Student: The target is an archaeal uS19, a protein of the small ribosomal subunit. Its sequence: MALRELKFYGKSQEELKQMSIKEFAQLVPARQRRSLLKGFSDAQKSFLKKLEKKGNNVKTHCRNMIVIPQLLDRNIMIYSGKEFVPLTITVEMLGHYLGEFVMTRRKVSHNAPGIGATKSSSSISVR
The starting binder is a nanobody, numbered straight along the chain: EVQLVESGGGLVQAGGSLRLSCVASGIRFRKLQIAWYRQPPGNERDWVATITRNADYPADSVKGRFTVSRDNAKNTLYLQMNSLEPEDTATYYCWDFLRRIWGQGTLVTVSS

Backbone model:
Amino acid sequence: MALRELKFYGKSQEELKQMSIKEFAQLVPARQRRSLLKGFSDAQKSFLKKLEKKGNNVKTHCRNMIVIPQLLDRNIMIYSGKEFVPLTITVEMLGHYLGEFVMTRRKVSHNAPGIGATKSSSSISVR
Amino acid sequence: EVQLVESGGGLVQAGGSLRLSCVASGIRFRKLQIAWYRQPPGNERDWVATITRNADYPADSVKGRFTVSRDNAKNTLYLQMNSLEPEDTATYYCWDFLRRIWGQGTLVTVSS
Repeated sequence: MALRELKFYGKSQEELKQMSIKEFAQLVPARQRRSLLKGFSDAQKSFLKKLEKKGNNVKTHCRNMIVIPQLLDRNIMIYSGKEFVPLTITVEMLGHYLGEFVMTRRKVSHNAPGIGATKSSSSISVR
Repeated sequence: EVQLVESGGGLVQAGGSLRLSCVASGIRFRKLQIAWYRQPPGNERDWVATITRNADYPADSVKGRFTVSRDNAKNTLYLQMNSLEPEDTATYYCWDFLRRIWGQGTLVTVSS
């Protein structure tokens, strides 16, 4: 039995990488969709160009970058406020913000969910 | 549902070694991606090392002294700490990048 590839909405990595940003945006929550349809900032475009050129281990401060299929299987170094923390982008991360996966250097509680959350009222509805 | 449990901490003399474990439960394993962090007394959590799907990355401060590894059969990630110094005294945590959860931590105390 062949080893199965992880999929996103039934699509293989190759299918995902062939999607336009507009097409991919239809598979993510509304906040991320609106952001993708507005387009990338200059810093985000620069990050993407570097990643295309170098392939791996590109440093970025763009914690608000939405994970798109172009990033799959890349090793990326994400700024944490002091240092760049490396990780590999996987299919399960698609549609999330890069910064969700790397804690900032602000005070972190044992029980705190996610980055910067002390109360949930202002951040519950959209991610 | 998903839980991380650190263990292996304790009191050790400077120059000694410890091996920390991070056991993951409630997860279907293939290539768990975990970072080790540490929190010295009265300070913020600092990144120590990451084990990714295809590489391991130690922080500069521990490069050459700390090594990460995994045992997929046991759903366990390891942090081998050698040449320990008093500055390494901290509570050590593992962090699951995808699920954004912490373990409860294991205390390491390095005496001079």
What does the binding site look like?

Tutor: It is a mixed surface. Strand residues V85, P86 and L87 offer a greasy strip, with T88 and N75 as polar neighbours. A helix adds M93, F101 and two acids, E92 and E100. Loops bring L3, M103 and the basic R105. On the binder, all three CDRs and some framework residues make contact. Every pose here is modelled, and every effect on binding is a computed judgement of the interface, not an experimental result. "The parent" means the best design so far.

Student: Take T50->S + R100->K. In the parent, T50 in CDR2 packs on the target's P86 and its side chain H-bonds to that residue's backbone. R100 in CDR3 packs on E100 and forms a salt bridge with it, with the target's R127 nearby. Is the pair predicted to help or hurt?

Tutor: Hurts, by prediction, so the parent stays. K100 keeps the packing and the salt bridge, but S50 only grazes V85 and P86, and its H-bond is gone. The pose also shifts, costing W95 its H-bond to the backbone of F101. The weaker hold at 50 probably matters, though the edits are not separated.

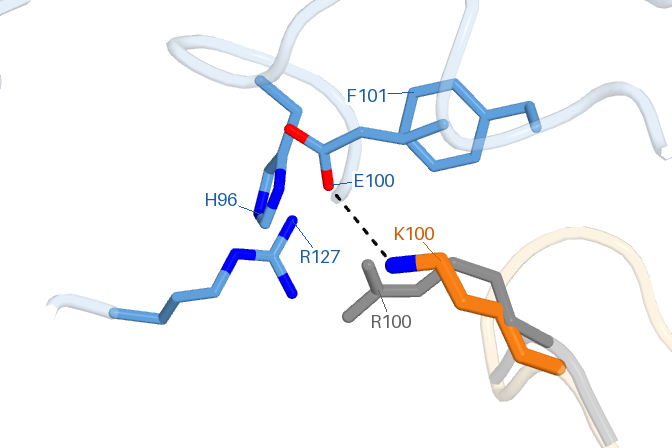
R100->K, with the old side chain in gray, the new one in orange and target residues, including E100 and R127, in blue. Here and below, any dashes link polar atoms that lie close in one sampled model; the text goes by what most predictions agree on, which may be fewer bonds.

Student: Next is R53->K, in CDR2. R53 makes only light contact with the target's D73, T88 and T90. If this were the only difference from the parent, would predicted binding remain the same?

Tutor: Yes, it is expected to remain about the same, and the parent is kept. K53 does gain a salt bridge with D73. Perhaps the gain is small because both charges must give up water to pair.

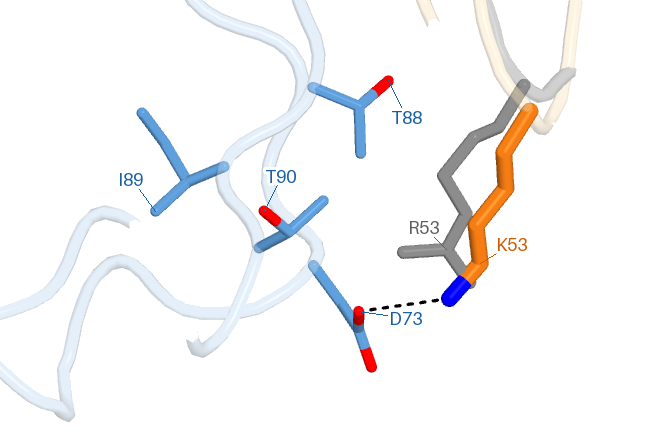
R53->K beside the target's D73, T88 and T90.

Student: Now Q33->S + R100->V. Q33, in CDR1, packs on the target's L87 and T88 and H-bonds through its side chain to the backbone of T88. R100 still holds E100. Does this pair make a better binder, as modelled?

Tutor: No, a far worse one by prediction, and the parent stands. The model no longer settles on a trustworthy pose, so there are no new contacts to read. Serine is shorter than glutamine, and valine has no charge to pair with E100; either loss could contribute.

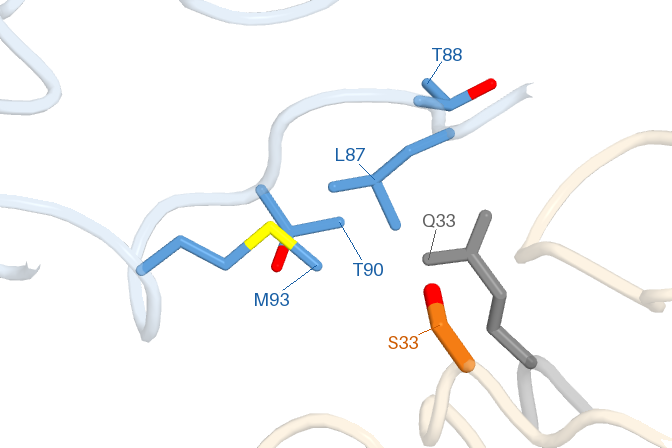
Q33->S near the target's L87, T88, T90 and M93.

Student: Please excuse the basic question, but what does R100->N alone do to predicted affinity for the target? It replaces the residue that pairs with E100.

Tutor: It leaves it about where it was, according to the model, so the parent is unchanged. N100 merely brushes the target's S121. In a shifted pose, Y37 packs on M103 and H-bonds to its backbone, while W95 packs on V102. Y57 and W95 each lose an H-bond, and F97 loses V85. The new contacts may offset the lost salt bridge.

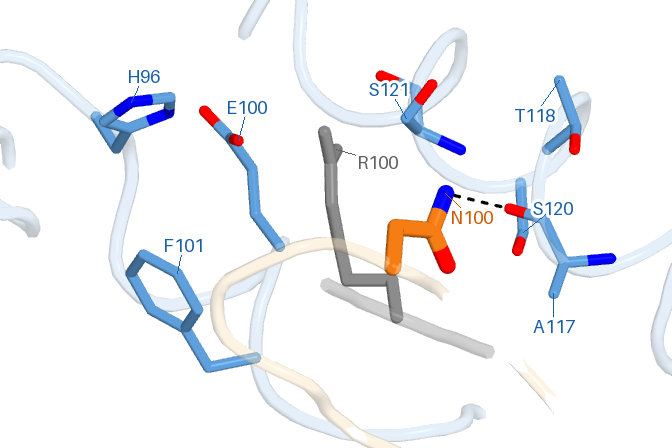
R100->N, with the target's E100, F101 and S121 among the residues drawn.

Student: Then F97->M + R100->Y, both in CDR3. F97 packs on the target's V85, L87 and F101, and R100 pairs with E100. Does this mutant reduce the binder's predicted affinity?

Tutor: Yes, it is predicted to reduce it, and the parent remains. M97 has only loose contact with P86, L87 and F101, and Y100 is just as loose against E100, F101 and K119. Tyrosine lacks the positive charge that suits E100, which may be part of the loss, but M97 could be responsible too.

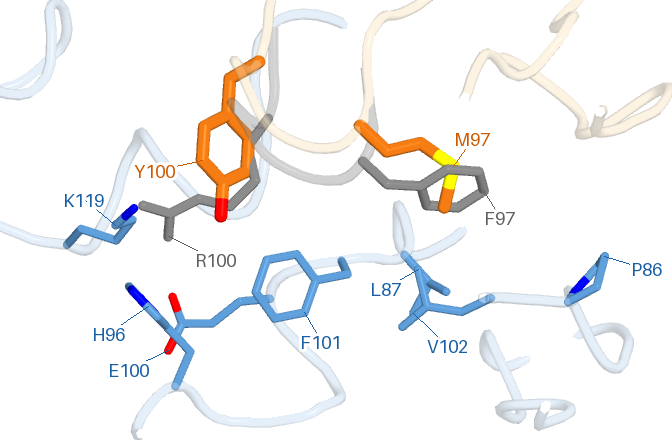
F97->M and R100->Y, near the target's L87, E100, F101 and K119.

Student: What about T50->P + F97->L? T50 holds P86 by packing and an H-bond, and F97 covers V85, L87 and F101. Does the model say help or hurt?

Tutor: Hurts, and by a large predicted margin; the parent is retained. Again no dependable pose emerges. Proline has no hydroxyl with which to replace threonine's H-bond, and leucine lacks phenylalanine's ring. The pair can't tell us which counts more.

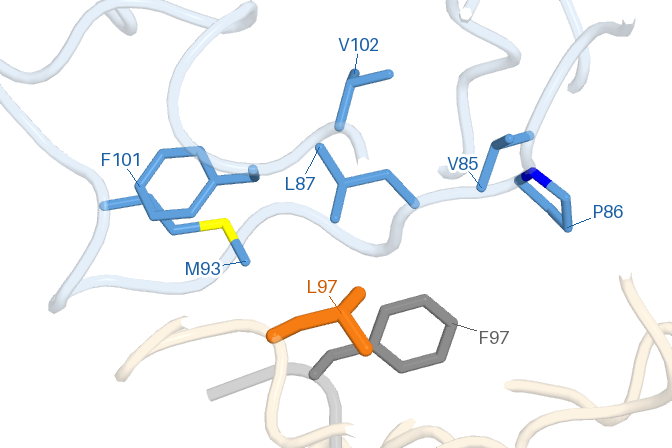
F97->L near the target's V85, L87 and F101.

Student: Here is a single edit, Y57->K, in CDR2. Y57 packs on the target's P86 and H-bonds to the target's N57 and N75. If that were the only difference from the parent, would expected binding remain the same?

Tutor: No, it is predicted to decrease, so the parent holds its place. K57 packs on M77 and P86 but makes neither H-bond, and W95 loses its H-bond to the backbone of F101 as the pose moves. The likely cost is swapping an aromatic ring with a hydroxyl for a charged chain that finds no acidic partner.

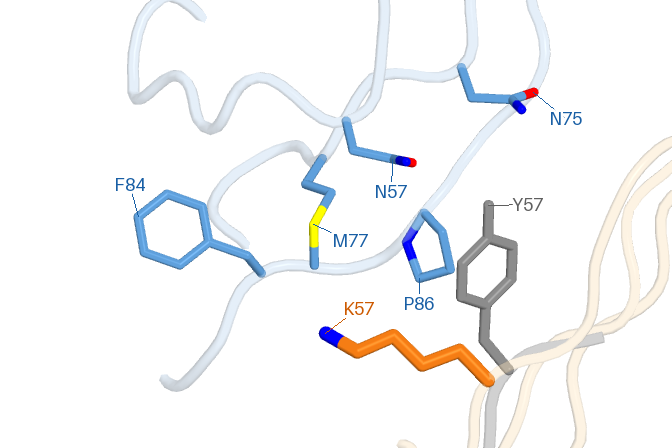
Y57->K beside the target's N57, N75, M77 and P86.

Student: Next comes L98->S, in CDR3. L98 packs on the target's E92. Does the edit make this a better binder, as predicted?

Tutor: Yes, it does by prediction, and this mutant becomes the parent. S98 still packs on E92 and adds an H-bond to T90. R100 also packs on F101 in the adjusted pose. A small polar side chain probably suits this polar spot better than a greasy leucine.

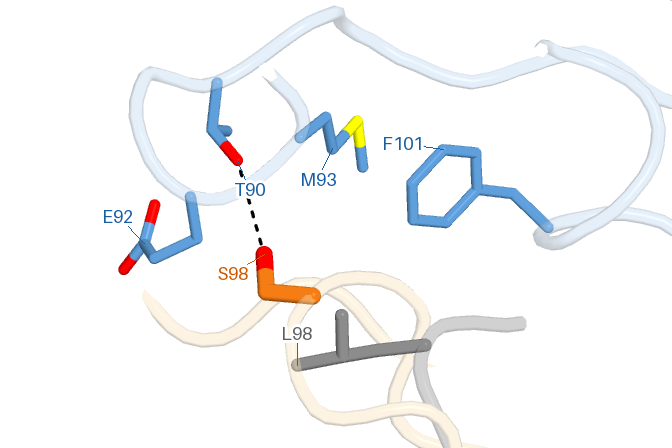
L98->S near the target's T90, E92, M93 and F101.

Student: Back to position 57, with S98 now in place. Y57 H-bonds to the target's N75 and packs on P86. Please excuse another basic question, but what does Y57->W do to predicted affinity?

Tutor: It is expected to leave it much as it is, so the parent keeps Y57. W57 packs on both N75 and P86 but has no H-bond to N75. Tryptophan's larger aromatic surface may make up for that loss.

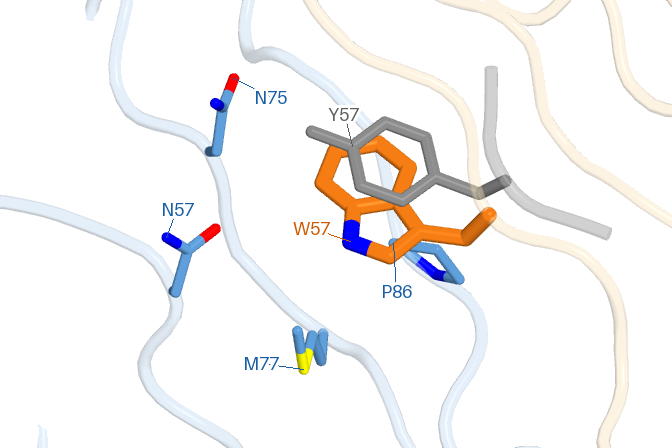
Y57->W beside the target's N57, N75, M77 and P86.

Student: Consider T50->I + F97->L. T50 has its packing and H-bond at P86; F97 packs on V85, L87 and F101. Does this pair reduce the binder's modelled affinity?

Tutor: Yes, the prediction is a reduction, and the parent carries on. I50 still packs on P86 but cannot H-bond through its side chain, and L97 reaches only L87. Y37 and R53 gain contacts, while Q33, Y57 and W95 lose some. The lost polar and aromatic contacts offer a plausible reason, without showing which edit is to blame.

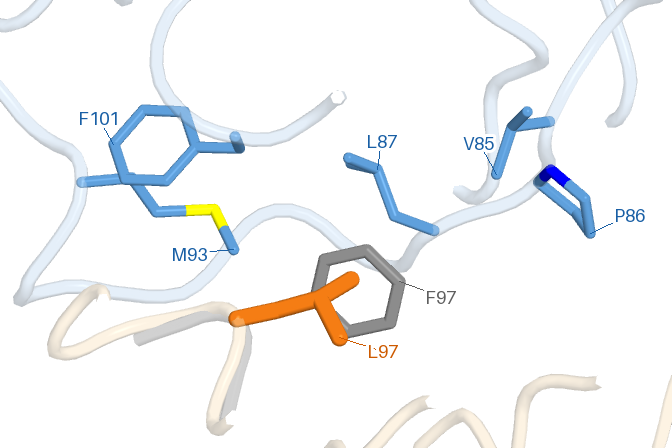
F97->L near the target's P86, L87, M93 and F101.

Student: Now F97->Y + S98->L. F97 makes the same three contacts as before, and S98 packs on E92 and H-bonds to T90. Is this predicted to help or hurt?

Tutor: Hurts, the model says, and the parent is not replaced. Y97 packs on L87 and F101, and its side chain H-bonds to the backbone of P86, but T50 loses both its contacts there. L98 keeps E92 and drops the T90 H-bond. Bringing back leucine probably contributes, since L98->S alone was predicted to help, but Y97's share is unknown.

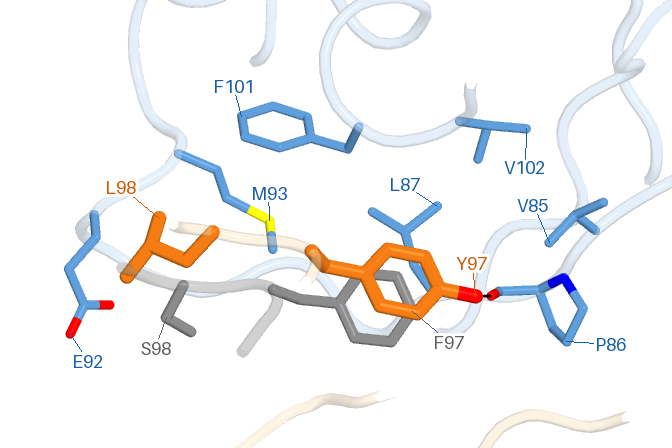
F97->Y and S98->L near the target's P86, L87, E92 and F101.

Student: Then Y57->W + S98->P. Y57 touches N75 and P86; S98 touches T90 and E92. If these were the only differences from the parent, would predicted binding remain the same?

Tutor: No, it is predicted to increase, and this mutant is the new parent. W57 packs on N75 and P86, and P98 on E92 and M93. Y37 gains an H-bond to the backbone of M103, and T52 packs on and H-bonds to T88, although Q33 loses its contacts. Y57->W alone made little difference, so proline's nonpolar contact with M93, or the combination, is the likelier source.

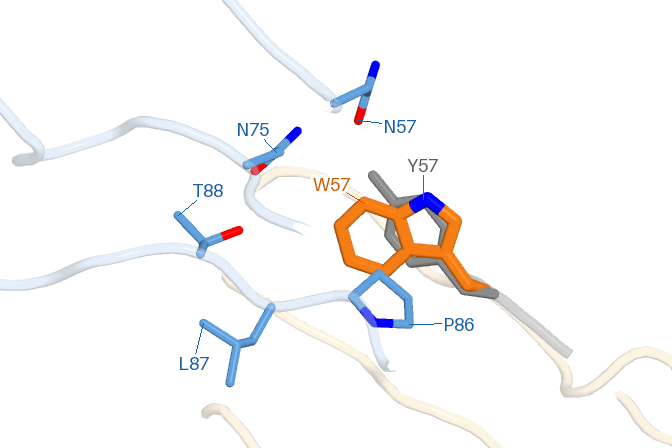
Y57->W near the target's N75, P86, L87 and T88.

Student: Next, T52->S + F97->V. In this parent, T52 packs on the target's L87 and T88 and H-bonds to T88, while F97 packs on L87 and M93. Does the pair make a better binder in the model?

Tutor: Yes, a better one is predicted, and it becomes the parent. S52 keeps the T88 H-bond, and V97 still packs on L87. Q33 regains T88, with packing and an H-bond to its backbone, and D46 forms a salt bridge with R105; T50 loses its H-bond at P86. The smaller side chains may ease the fit, but neither edit is tested alone.

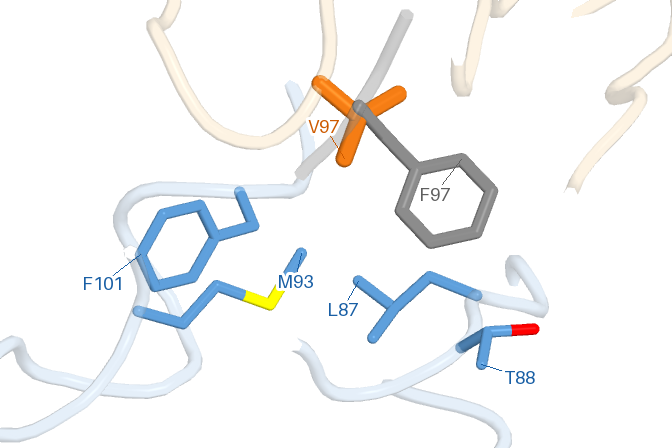
F97->V near the target's L87, T88, M93 and F101.

Student: Please excuse one more basic question: what does F29->L + V97->L do to predicted affinity? F29, in CDR1, has no steady contact with the target, and V97 packs on L87.

Tutor: It is predicted to reduce it, so the parent stays put. L29 still has no steady contact, L97 still packs on L87, and R30 loses its packing on L3. Those small changes don't clearly explain the drop.

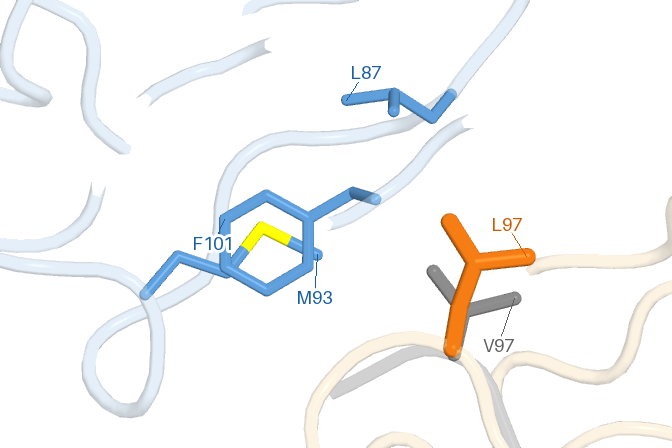
V97->L near the target's L87, M93 and F101, with the old binder laid onto the new pose.

Student: And F29->T alone, at that same position without steady contact: does it reduce the binder's expected affinity?

Tutor: No, the prediction leaves it about as is, and the parent is kept. T29 touches nothing steadily either. N54 gains an H-bond to N75, while R30 loses L3. With no direct contact at stake, a small effect is unsurprising.

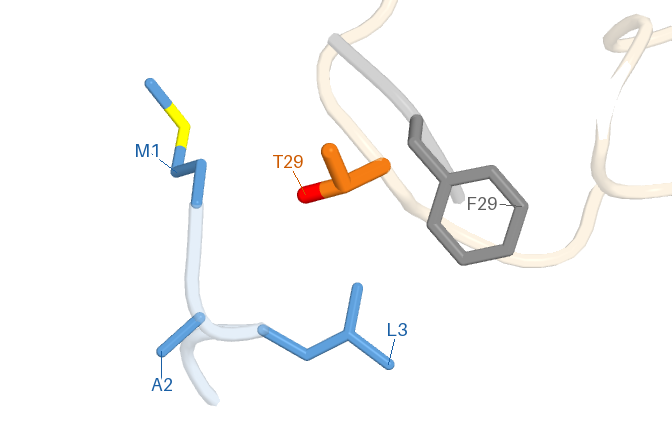
F29->T near the target's M1, A2 and L3.

Student: R30, its CDR1 neighbour, packs on the target's L3. Is R30->T predicted to help or hurt?

Tutor: Hurts, by prediction, and the parent is unchanged. T30 is shorter and has no steady contact. S52 and N54 also lose their H-bonds to T88, and W57 loses L87. Losing L3 can't be the whole story, because F29->T loses it too at little predicted cost; the missing H-bonds are a likelier reason.

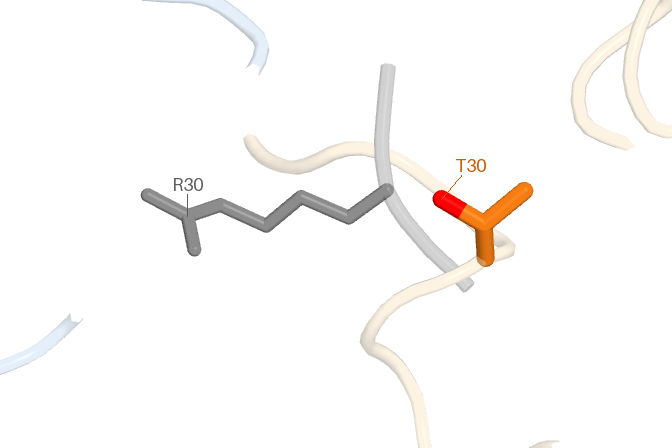
R30->T, with the old binder laid onto the new pose and no target residue close enough to be drawn.

Student: Lastly, K31->L + R53->K. K31 has slight contact with the target's L3, and R53 now forms a salt bridge with D73. If these were the only differences from the parent, would modelled binding remain the same?

Tutor: Yes, about the same is predicted, so the parent stands. K53 keeps the salt bridge, as its positive charge allows, and L31 has no steady contact. R30, D46 and V97 each lose a contact, so the contacts alone don't explain why the balance holds.

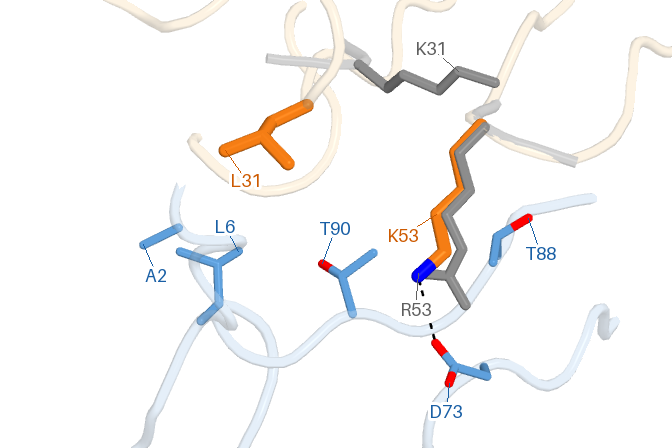
K31->L and R53->K, with the target's A2, L6, D73 and T88 among the residues drawn.

Student: So which design finishes best?

Tutor: The T52->S + F97->V mutant, which also carries W57 and P98. It is predicted to bind far better than the start, in a confident modelled pose. Whether it really binds is unknown. Its sequence: EVQLVESGGGLVQAGGSLRLSCVASGIRFRKLQIAWYRQPPGNERDWVATISRNADWPADSVKGRFTVSRDNAKNTLYLQMNSLEPEDTATYYCWDVPRRIWGQGTLVTVSS

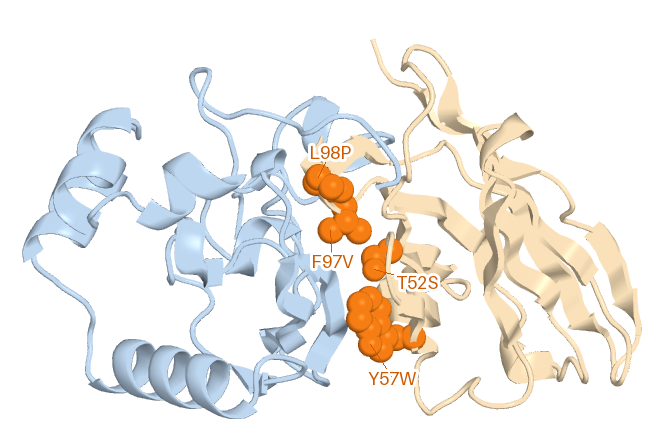
The whole final complex, with the target in pale blue, the binder in pale orange and the side chains that differ from the start as orange spheres.

Student: What does this target want from a binder, then?

Tutor: The predictions favor matching each patch in kind. Against N75 and P86, position 57 wants an aromatic: tyrosine and tryptophan score alike alone, while lysine hurts. Near E92, position 98 favors something compact; serine beats leucine, and proline does well alongside W57. Position 97 wants a hydrophobic side chain on L87. Valine does well together with S52, whereas leucine, methionine and tyrosine appear only in losing pairs.

Around T88, the designs favor small H-bonding residues at 52 and 54, with Q33 beside them. Keep T50 as a cautious default: serine, proline and isoleucine all lose there, but always with a partner edit. Positive charge suits 53, facing D73, where arginine and lysine are interchangeable. R100 pairs well with E100, yet asparagine alone costs little, so that salt bridge isn't indispensable. R30 is worth keeping over threonine, while 29 tolerates threonine.

Some contacts are never tested by an edit: E44 and D46 with R105, W47 on V85 and P86, and Y37 and W102 on M103. They look sensible to preserve. Above all, the predictions advise against a lysine at 57, a leucine at 98, and changing Q33 and R100 together as serine and valine.